# Editing an antibody Fv against ThiS

The target is the bacterial sulfur carrier protein ThiS: MLQILPSALFNNEVVVEIIVNGKKAECGEGKTVCELLSGLCVAPERTVVELRGEILSRELFAETVLCEGDKIEIIRFVGGG

The starting Fv, numbered sequentially along each chain: VH: QVQLVQSGAEVKKPGASVKVSCKASGYTLTDDFVHWVRQAPGQGLEWMGEIFFSDGDTNYNEKFKSRVTMTRDTSTSTVYMELSSLRSEDTAVYYCARAYDLTHFDLWGQGTTVTVSS VL: DIQMTQSPSSLSASVGDRVTITCRASQGIRSFLAWYQQKPGKAPKLLIYSAKKLETGVPSRFSGSGSGTDFTFTISSLQPEDIATYYCQQQYGSPVTFGQGTKLEIK

In silico complex, binder last:
Amino acid sequence: MLQILPSALFNNEVVVEIIVNGKKAECGEGKTVCELLSGLCVAPERTVVELRGEILSRELFAETVLCEGDKIEIIRFVGGG
Amino acid sequence: QVQLVQSGAEVKKPGASVKVSCKASGYTLTDDFVHWVRQAPGQGLEWMGEIFFSDGDTNYNEKFKSRVTMTRDTSTSTVYMELSSLRSEDTAVYYCARAYDLTHFDLWGQGTTVTVSS
Amino acid sequence: DIQMTQSPSSLSASVGDRVTITCRASQGIRSFLAWYQQKPGKAPKLLIYSAKKLETGVPSRFSGSGSGTDFTFTISSLQPEDIATYYCQQQYGSPVTFGQGTKLEIK
């Protein structure tokens, strides 16, 4: 739903464009990493996030806001299972 | 203080099994992976597998998969590693380690020496 | 399996020297690299995680760098208490693997 057509922009919705796993995506201004993961149905406790080239601690998911042009890599934990 | 406390040293004969415990002290295991890593005398570190504490889901190194079982007891914040059909090459120090952020082991148990000899 | 190759396997240096240990992964692991110190008879101790982040309480003379396949661990000024074996470790792929270790001795 956050990949709404240009008509959503005409309704004064503010979105930022980010890159998720190498693909462009739109998300609402002020959305956190935690909210992005929730929308992707990904369990935070089994997920590693690399944001702006740095591994982001799980403690910071809820307070880290996505910004225009951010590169985020969402990596499911695969250390054996 | 926060620590992982392991059970004491074991001496076993080939063919037997050993069950090592690892208890969290000073905190409660919840959404943590606990890993088991062993070190044979004079050798490096070898990963054996992991268990997710909250649901007991396990993942074993293929080398040990047929002989290793990891379990946990949520009421005591304790994990267990059992290795069956012991051989002399299983003589090692066995460590438990916590991986809260999934990428590194920030807390290690003191180690449990298991000696397998006839 | 992702193989981790440390270099050198052993080295001897004087107090105050700059010490460098390298670790190479057989395939890309991004920054999913940790460095551990192990003293005789003790469990490994985490020094560096995420390739370059210093664990709380670890002296600032320890540092890490690199990404992808090539990683470096540095002790800027070697101290007597740094006698240990050092291991790199990846947790990007399964199984978790460690380097073979680097034994550091003081001259």

All structures and binding outcomes here are computed, and none has been tested by experiment.

## Trial 1

The binder is changed by VH Asp31→Asn / VH Asp101→Val / VL Ser50→Tyr, and predicted binding is severely impaired. Originally, Asp31 contacts target Glu45 and Arg58, Asp101 hydrogen-bonds to target Ser57 and the Arg58 backbone, and Ser50 grazes target Ile55. The variant cannot be placed reliably. Valine's side chain cannot hydrogen-bond, but any of these edits could contribute.

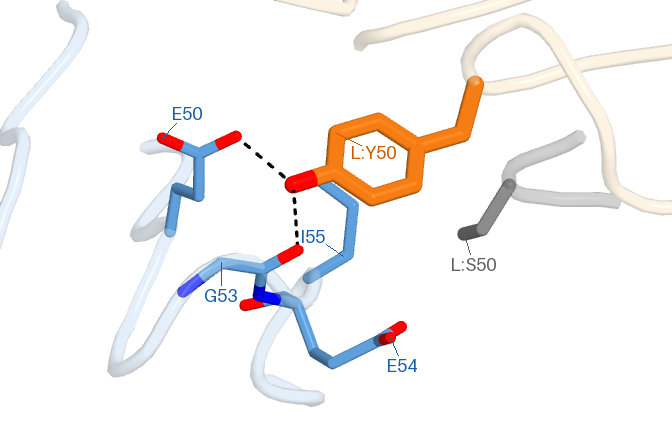
VL Ser50→Tyr near target Glu50, Glu54 and Ile55, with the old side chain gray, the new one orange and target residues blue. Dashes in these pictures mark polar contacts in a single prediction; only those that persist from model to model count as bonds in the text.

## Trial 2

For VH Asp101→Thr / VL Ser31→Ala / VL Tyr92→Lys, we'd expect much weaker binding than for the best design so far, still the starting Fv. No dependable complex emerges. Ser31 and Tyr92 only brush target Ile55 and Ile75, respectively, so suspicion falls on Asp101, though this combination cannot establish the cause.

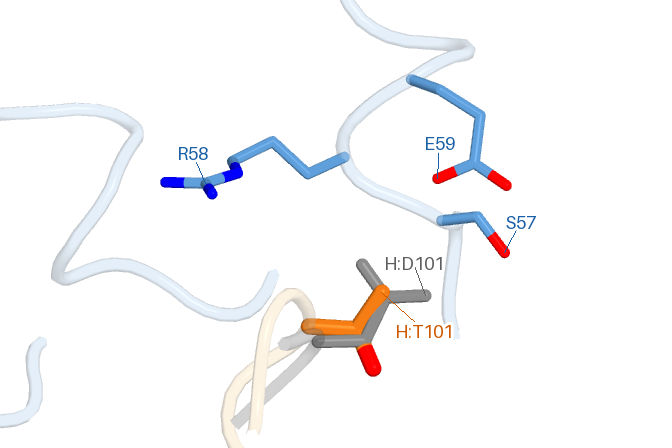
VH Asp101→Thr beside target Ser57, Arg58 and Glu59.

## Trial 3

With VH Phe52→Leu, the binder's predicted hold is about unchanged. The CDR-H2 phenylalanine rests against target Glu45 and Arg46, while the smaller leucine keeps only Arg46. VH Asp31 and Asp32 gain salt bridges to target Arg58, and VL Arg30 loses its bridge to target Glu73. These shifts may cancel out, and the edit is not kept.

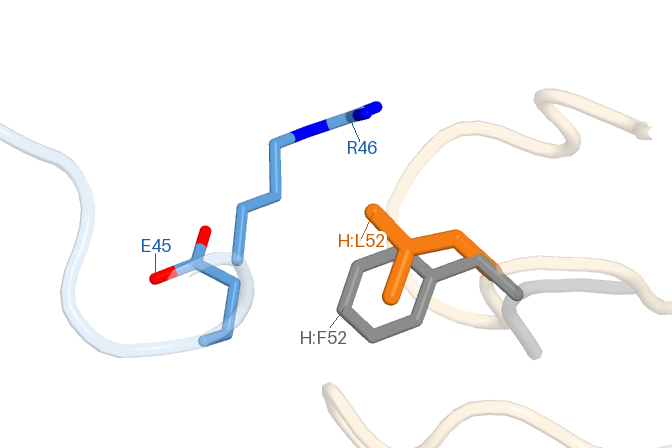
VH Phe52→Leu beside target Glu45 and Arg46.

## Trial 4

Looking at VH Asp101→Thr alone, the predicted verdict is strongly unfavorable. The model finds no trustworthy arrangement, so this CDR-H3 edit is enough to produce a loss like that of trial 2. Threonine is polar, but its short, uncharged side chain probably cannot replace the carboxylate's hydrogen bonds at target Ser57 and the Arg58 backbone.

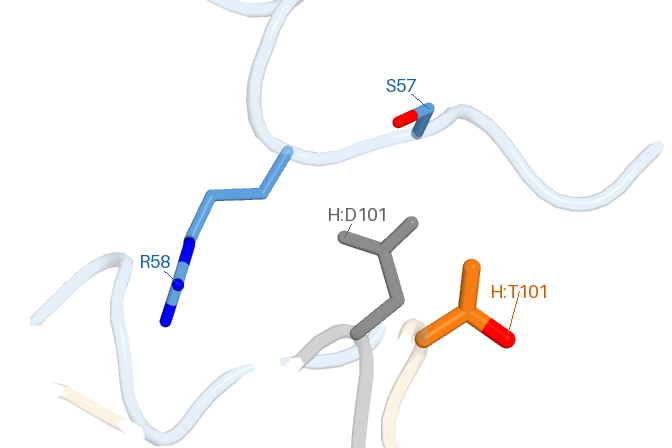
VH Asp101→Thr with target Ser57 and Arg58.

## Trial 5

The edit VL Arg30→Asn impairs predicted binding. In CDR-L1, the arginine forms salt bridges with target Glu50 and Glu73, whereas the variant's placement is uncertain. Asparagine lacks both the reach and the positive charge that appear to suit this acidic patch.

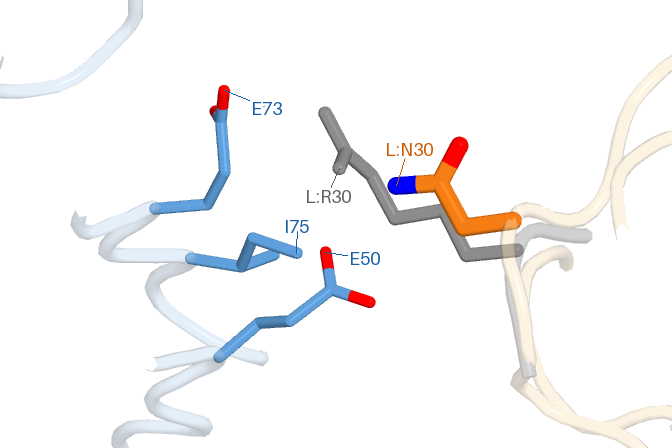
VL Arg30→Asn near target Glu50, Glu73 and Ile75.

## Trial 6

We'd expect VH Leu102→Gly to bind more weakly than the best design so far. This CDR-H3 leucine nestles against target Arg46, Thr47, Val48 and Phe77, and without it no convincing binding mode appears. Glycine probably leaves that surface uncovered and may also make the loop more flexible.

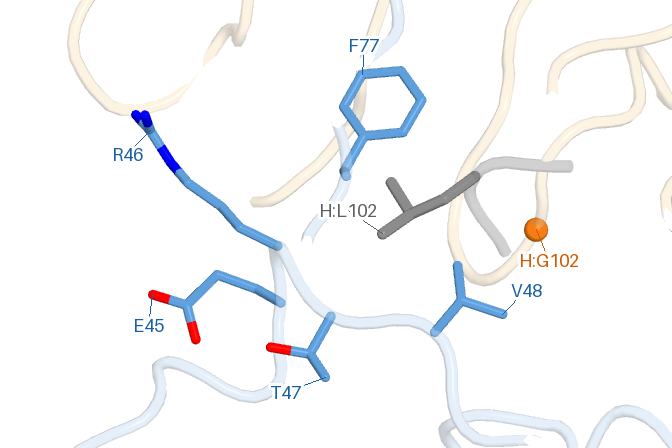
VH Leu102→Gly, overlaid on the earlier design's pose, with target Arg46, Thr47, Val48 and Phe77.

## Trial 7

With VL Phe32→Arg / VL Lys52→Tyr / VL Tyr92→Arg, the modelled hold loosens sharply. Phe32 originally covers target Val48, Ile55 and Ile75, Lys52 pairs with target Glu54, and Tyr92 makes only glancing contact. The new contacts cannot be read reliably. Putting charge against a hydrophobic patch is a plausible cause, though the other edits may share the blame.

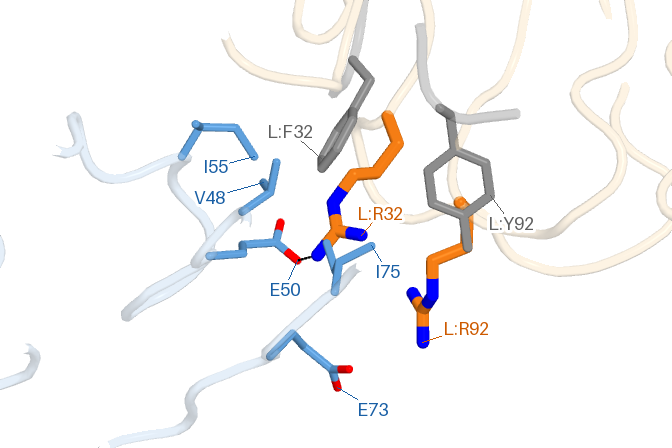
VL Phe32→Arg / VL Tyr92→Arg near target Val48, Ile55 and Ile75.

## Trial 8

For VL Gly93→Tyr, the computed verdict is neutral. Neither residue makes lasting contact with the target from this CDR-L3 position, so the added ring seems to offer nothing. VL Arg30 again loses its bridge to target Glu73 without an overall penalty, suggesting that this particular pairing is dispensable. The starting Fv stays in place.

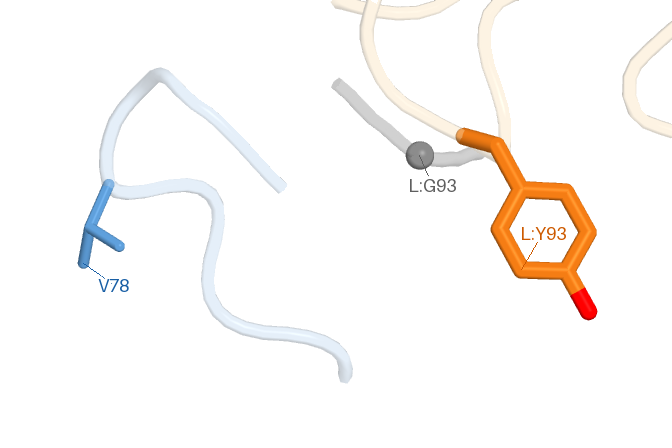
VL Gly93→Tyr shown with target Val78.

## Trial 9

The binder is changed by VL Ser50→Asn, and predicted binding is enhanced. Serine only skims target Ile55, while the somewhat larger asparagine sits against it. This closer fit in CDR-L2 apparently outweighs the loss of a hydrogen bond from VL Lys53 to the Ile55 backbone. The variant becomes the best design so far.

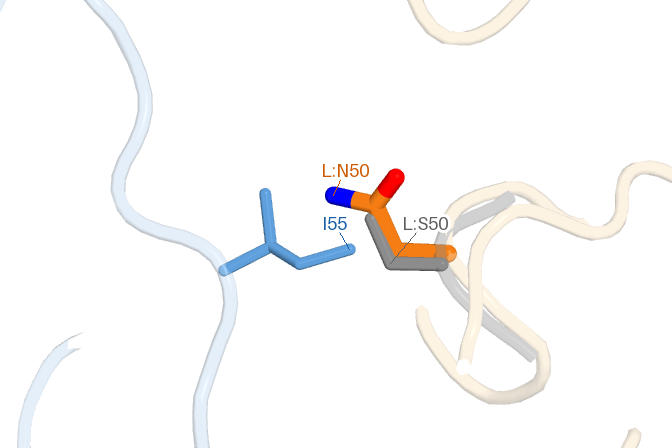
VL Ser50→Asn beside target Ile55.

## Trial 10

For VH Phe33→Trp / VH Phe52→Leu / VH Leu102→His, we'd expect binding on par with the best design so far. Phe33 has little contact, but tryptophan, whose ring carries an NH donor, hydrogen-bonds to the target Glu45 backbone. Leu52 retains contact with target Glu45 and Arg46, while His102 keeps only target Phe77 from leucine's broad footprint.

At target Arg58, VH Asp31 gains a salt bridge and VH Tyr100 loses a hydrogen bond. Gains and losses seem to balance, and the edits are set aside.

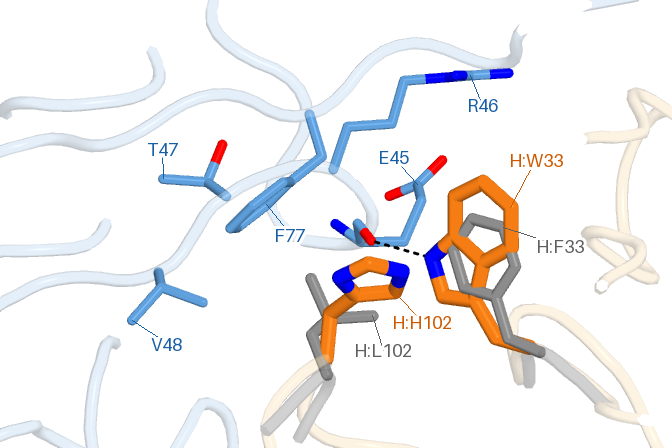
VH Leu102→His / VH Phe33→Trp near target Glu45, Arg46, Val48 and Phe77.

## Trial 11

With VH Phe33→Trp / VH Phe52→Leu / VL Lys52→His, the predicted hold tightens. Trp33 again bonds to the target Glu45 backbone and now also leans on Arg46, while VH Leu52 keeps only Glu45. VL His52 replaces lysine's salt bridge to target Glu54 with a hydrogen bond. VH Asp31 gains a bridge to target Arg58, and VH Asn59 meets target Gly79.

The advantage over trial 10 could come from retaining VH Leu102, adding VL His52, or both. All three edits are carried forward.

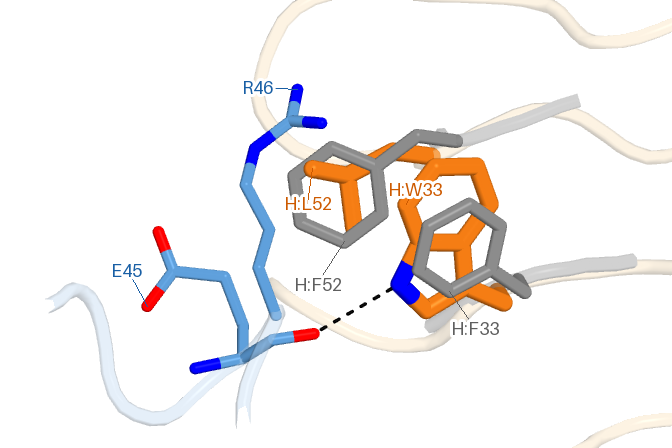
VH Phe52→Leu / VH Phe33→Trp beside target Glu45 and Arg46.

## Trial 12

Looking at VH Thr103→Phe / VL Phe32→Val / VL Tyr92→Val, the predicted verdict is very unfavorable. Before the edits, Thr103 touches target Val48, Phe32 spans target Val48, Ile55, Ile75 and Phe77, and Tyr92 just reaches Phe77. Afterward, no reliable complex is modelled. A bulky ring at 103 may crowd Val48, or the valines may leave gaps, but the effects cannot be separated.

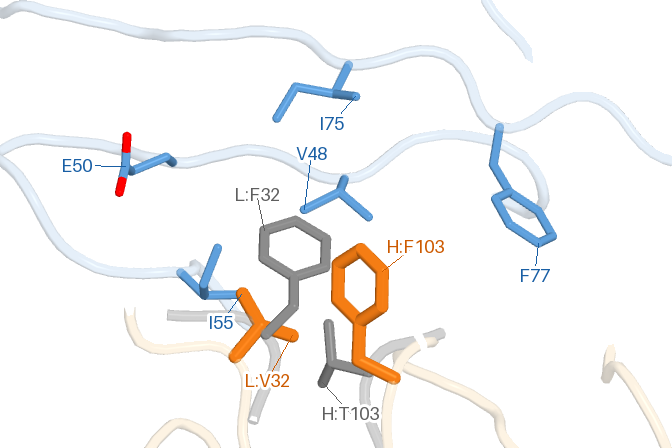
VL Phe32→Val / VH Thr103→Phe near target Val48, Ile55, Ile75 and Phe77.

## Trial 13

The edits VH Tyr100→Glu / VH Leu102→Glu / VL Asn50→Leu greatly impair predicted binding. Glu100 gives up tyrosine's light contact with target Arg58 and Glu59. Glu102 touches target Phe77 in place of Arg46, Thr47 and Val48, while Leu50 stays against target Ile55. VL Phe32 also loses Phe77, and VL His52 loses its bond to target Glu54. Extra negative charge may be poorly suited to a surface that is partly hydrophobic and partly acidic.

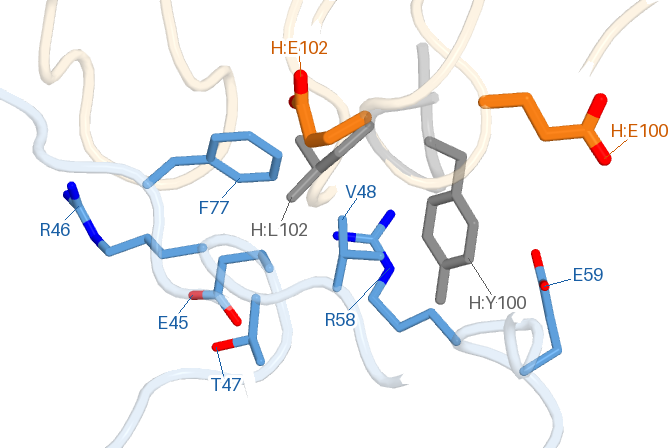
VH Leu102→Glu / VH Tyr100→Glu near target Arg46, Val48, Arg58, Glu59 and Phe77.

## Trial 14

We'd expect VH Asp55→Asn / VH Tyr100→Phe / VL Ser31→Pro to bind more weakly than the best design so far. Asn55 reduces a salt bridge with target Arg46 to a faint touch, Pro31 loses serine's marginal contacts, and VL His52 no longer bonds to target Glu54.

There are gains too: Phe100 lies against target Arg58 and bonds to it through the backbone, VH Glu50 reaches target Gly80 and Gly81, and VH Leu102 meets target Glu45. The lost charge pairing may outweigh these, though no edit is isolated.

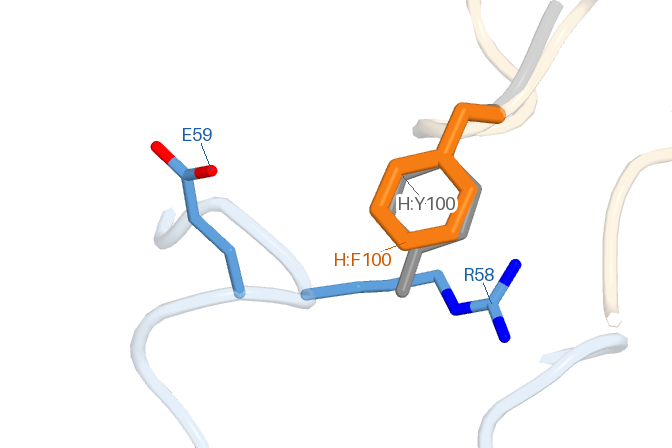
VH Tyr100→Phe beside target Arg58 and Glu59.

## Trial 15

With VH Asp31→Gly / VH Ala99→Ser / VL Phe32→Ile, the modelled hold tightens, and the edits are kept. Gly31 gives up a salt bridge to target Arg58 but preserves the backbone hydrogen bond, and it removes a negative charge close to target Glu45. Position 99 makes no steady contact before or after. Ile32 only brushes the hydrophobic patch that phenylalanine covered.

VH Tyr100 gains a backbone hydrogen bond with Arg58, and VH Leu102 shifts from target Thr47 and Val48 to Glu45 and Phe77. Relief of charge repulsion may help, but the contacts do not single out a cause.

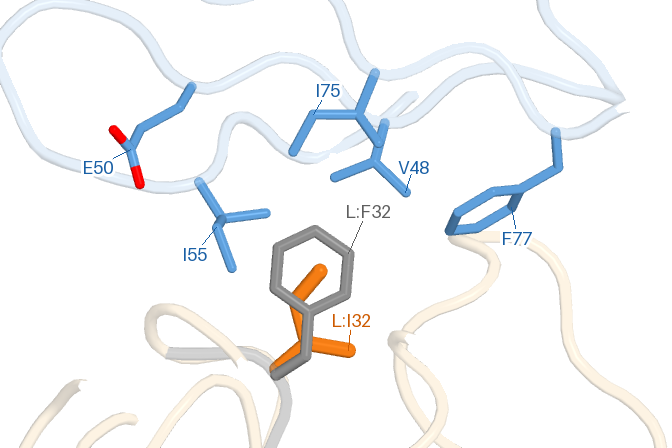
VL Phe32→Ile near target Val48, Ile55, Ile75 and Phe77.

## What ThiS wants from a binder

The best design overall comes from trial 15: VH: QVQLVQSGAEVKKPGASVKVSCKASGYTLTGDWVHWVRQAPGQGLEWMGEILFSDGDTNYNEKFKSRVTMTRDTSTSTVYMELSSLRSEDTAVYYCARSYDLTHFDLWGQGTTVTVSS VL: DIQMTQSPSSLSASVGDRVTITCRASQGIRSILAWYQQKPGKAPKLLIYNAHKLETGVPSRFSGSGSGTDFTFTISSLQPEDIATYYCQQQYGSPVTFGQGTKLEIK

It carries VH Asp31→Gly / Phe33→Trp / Phe52→Leu / Ala99→Ser and VL Phe32→Ile / Ser50→Asn / Lys52→His. Its predicted binding is far better than that of the starting Fv, with moderate confidence in the interface.

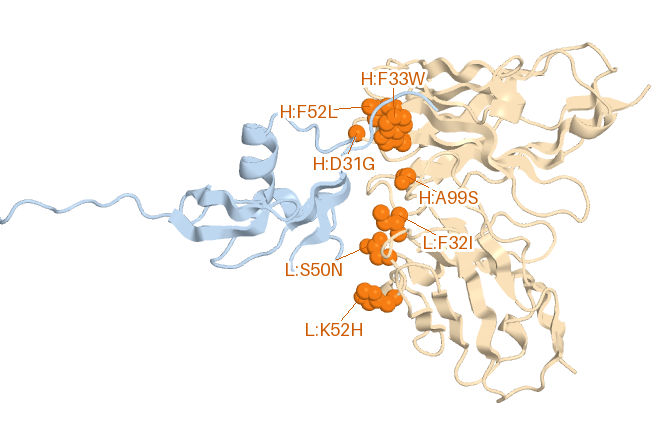
The final complex, with the target pale blue, the binder pale orange and side chains that differ from the start as orange spheres.

The predictions most clearly favor aspartate at VH 101 for target Ser57 and the Arg58 backbone, a long positive side chain at VL 30 for target Glu50 and Glu73, and hydrophobic bulk at VH 102 near target Arg46 and Phe77. At VL 50, asparagine is preferred to serine against target Ile55.

With less direct support, they favor acidic VH Asp55 and Asp57 around target Arg46, VH Trp33 bonding to the target Glu45 backbone, VH Tyr100 against target Arg58, and a hydrogen-bonding partner at VL 52 for target Glu54. Aromatic rings appear optional at VH 52 and VL 32.

The clearest edits to avoid are VH Asp101→Thr, VH Leu102→Gly and VL Arg30→Asn. Combined edits also suggest caution with charge at VL 32 or VH 102, bulk at VH 103, and an acidic side chain close to target Glu45.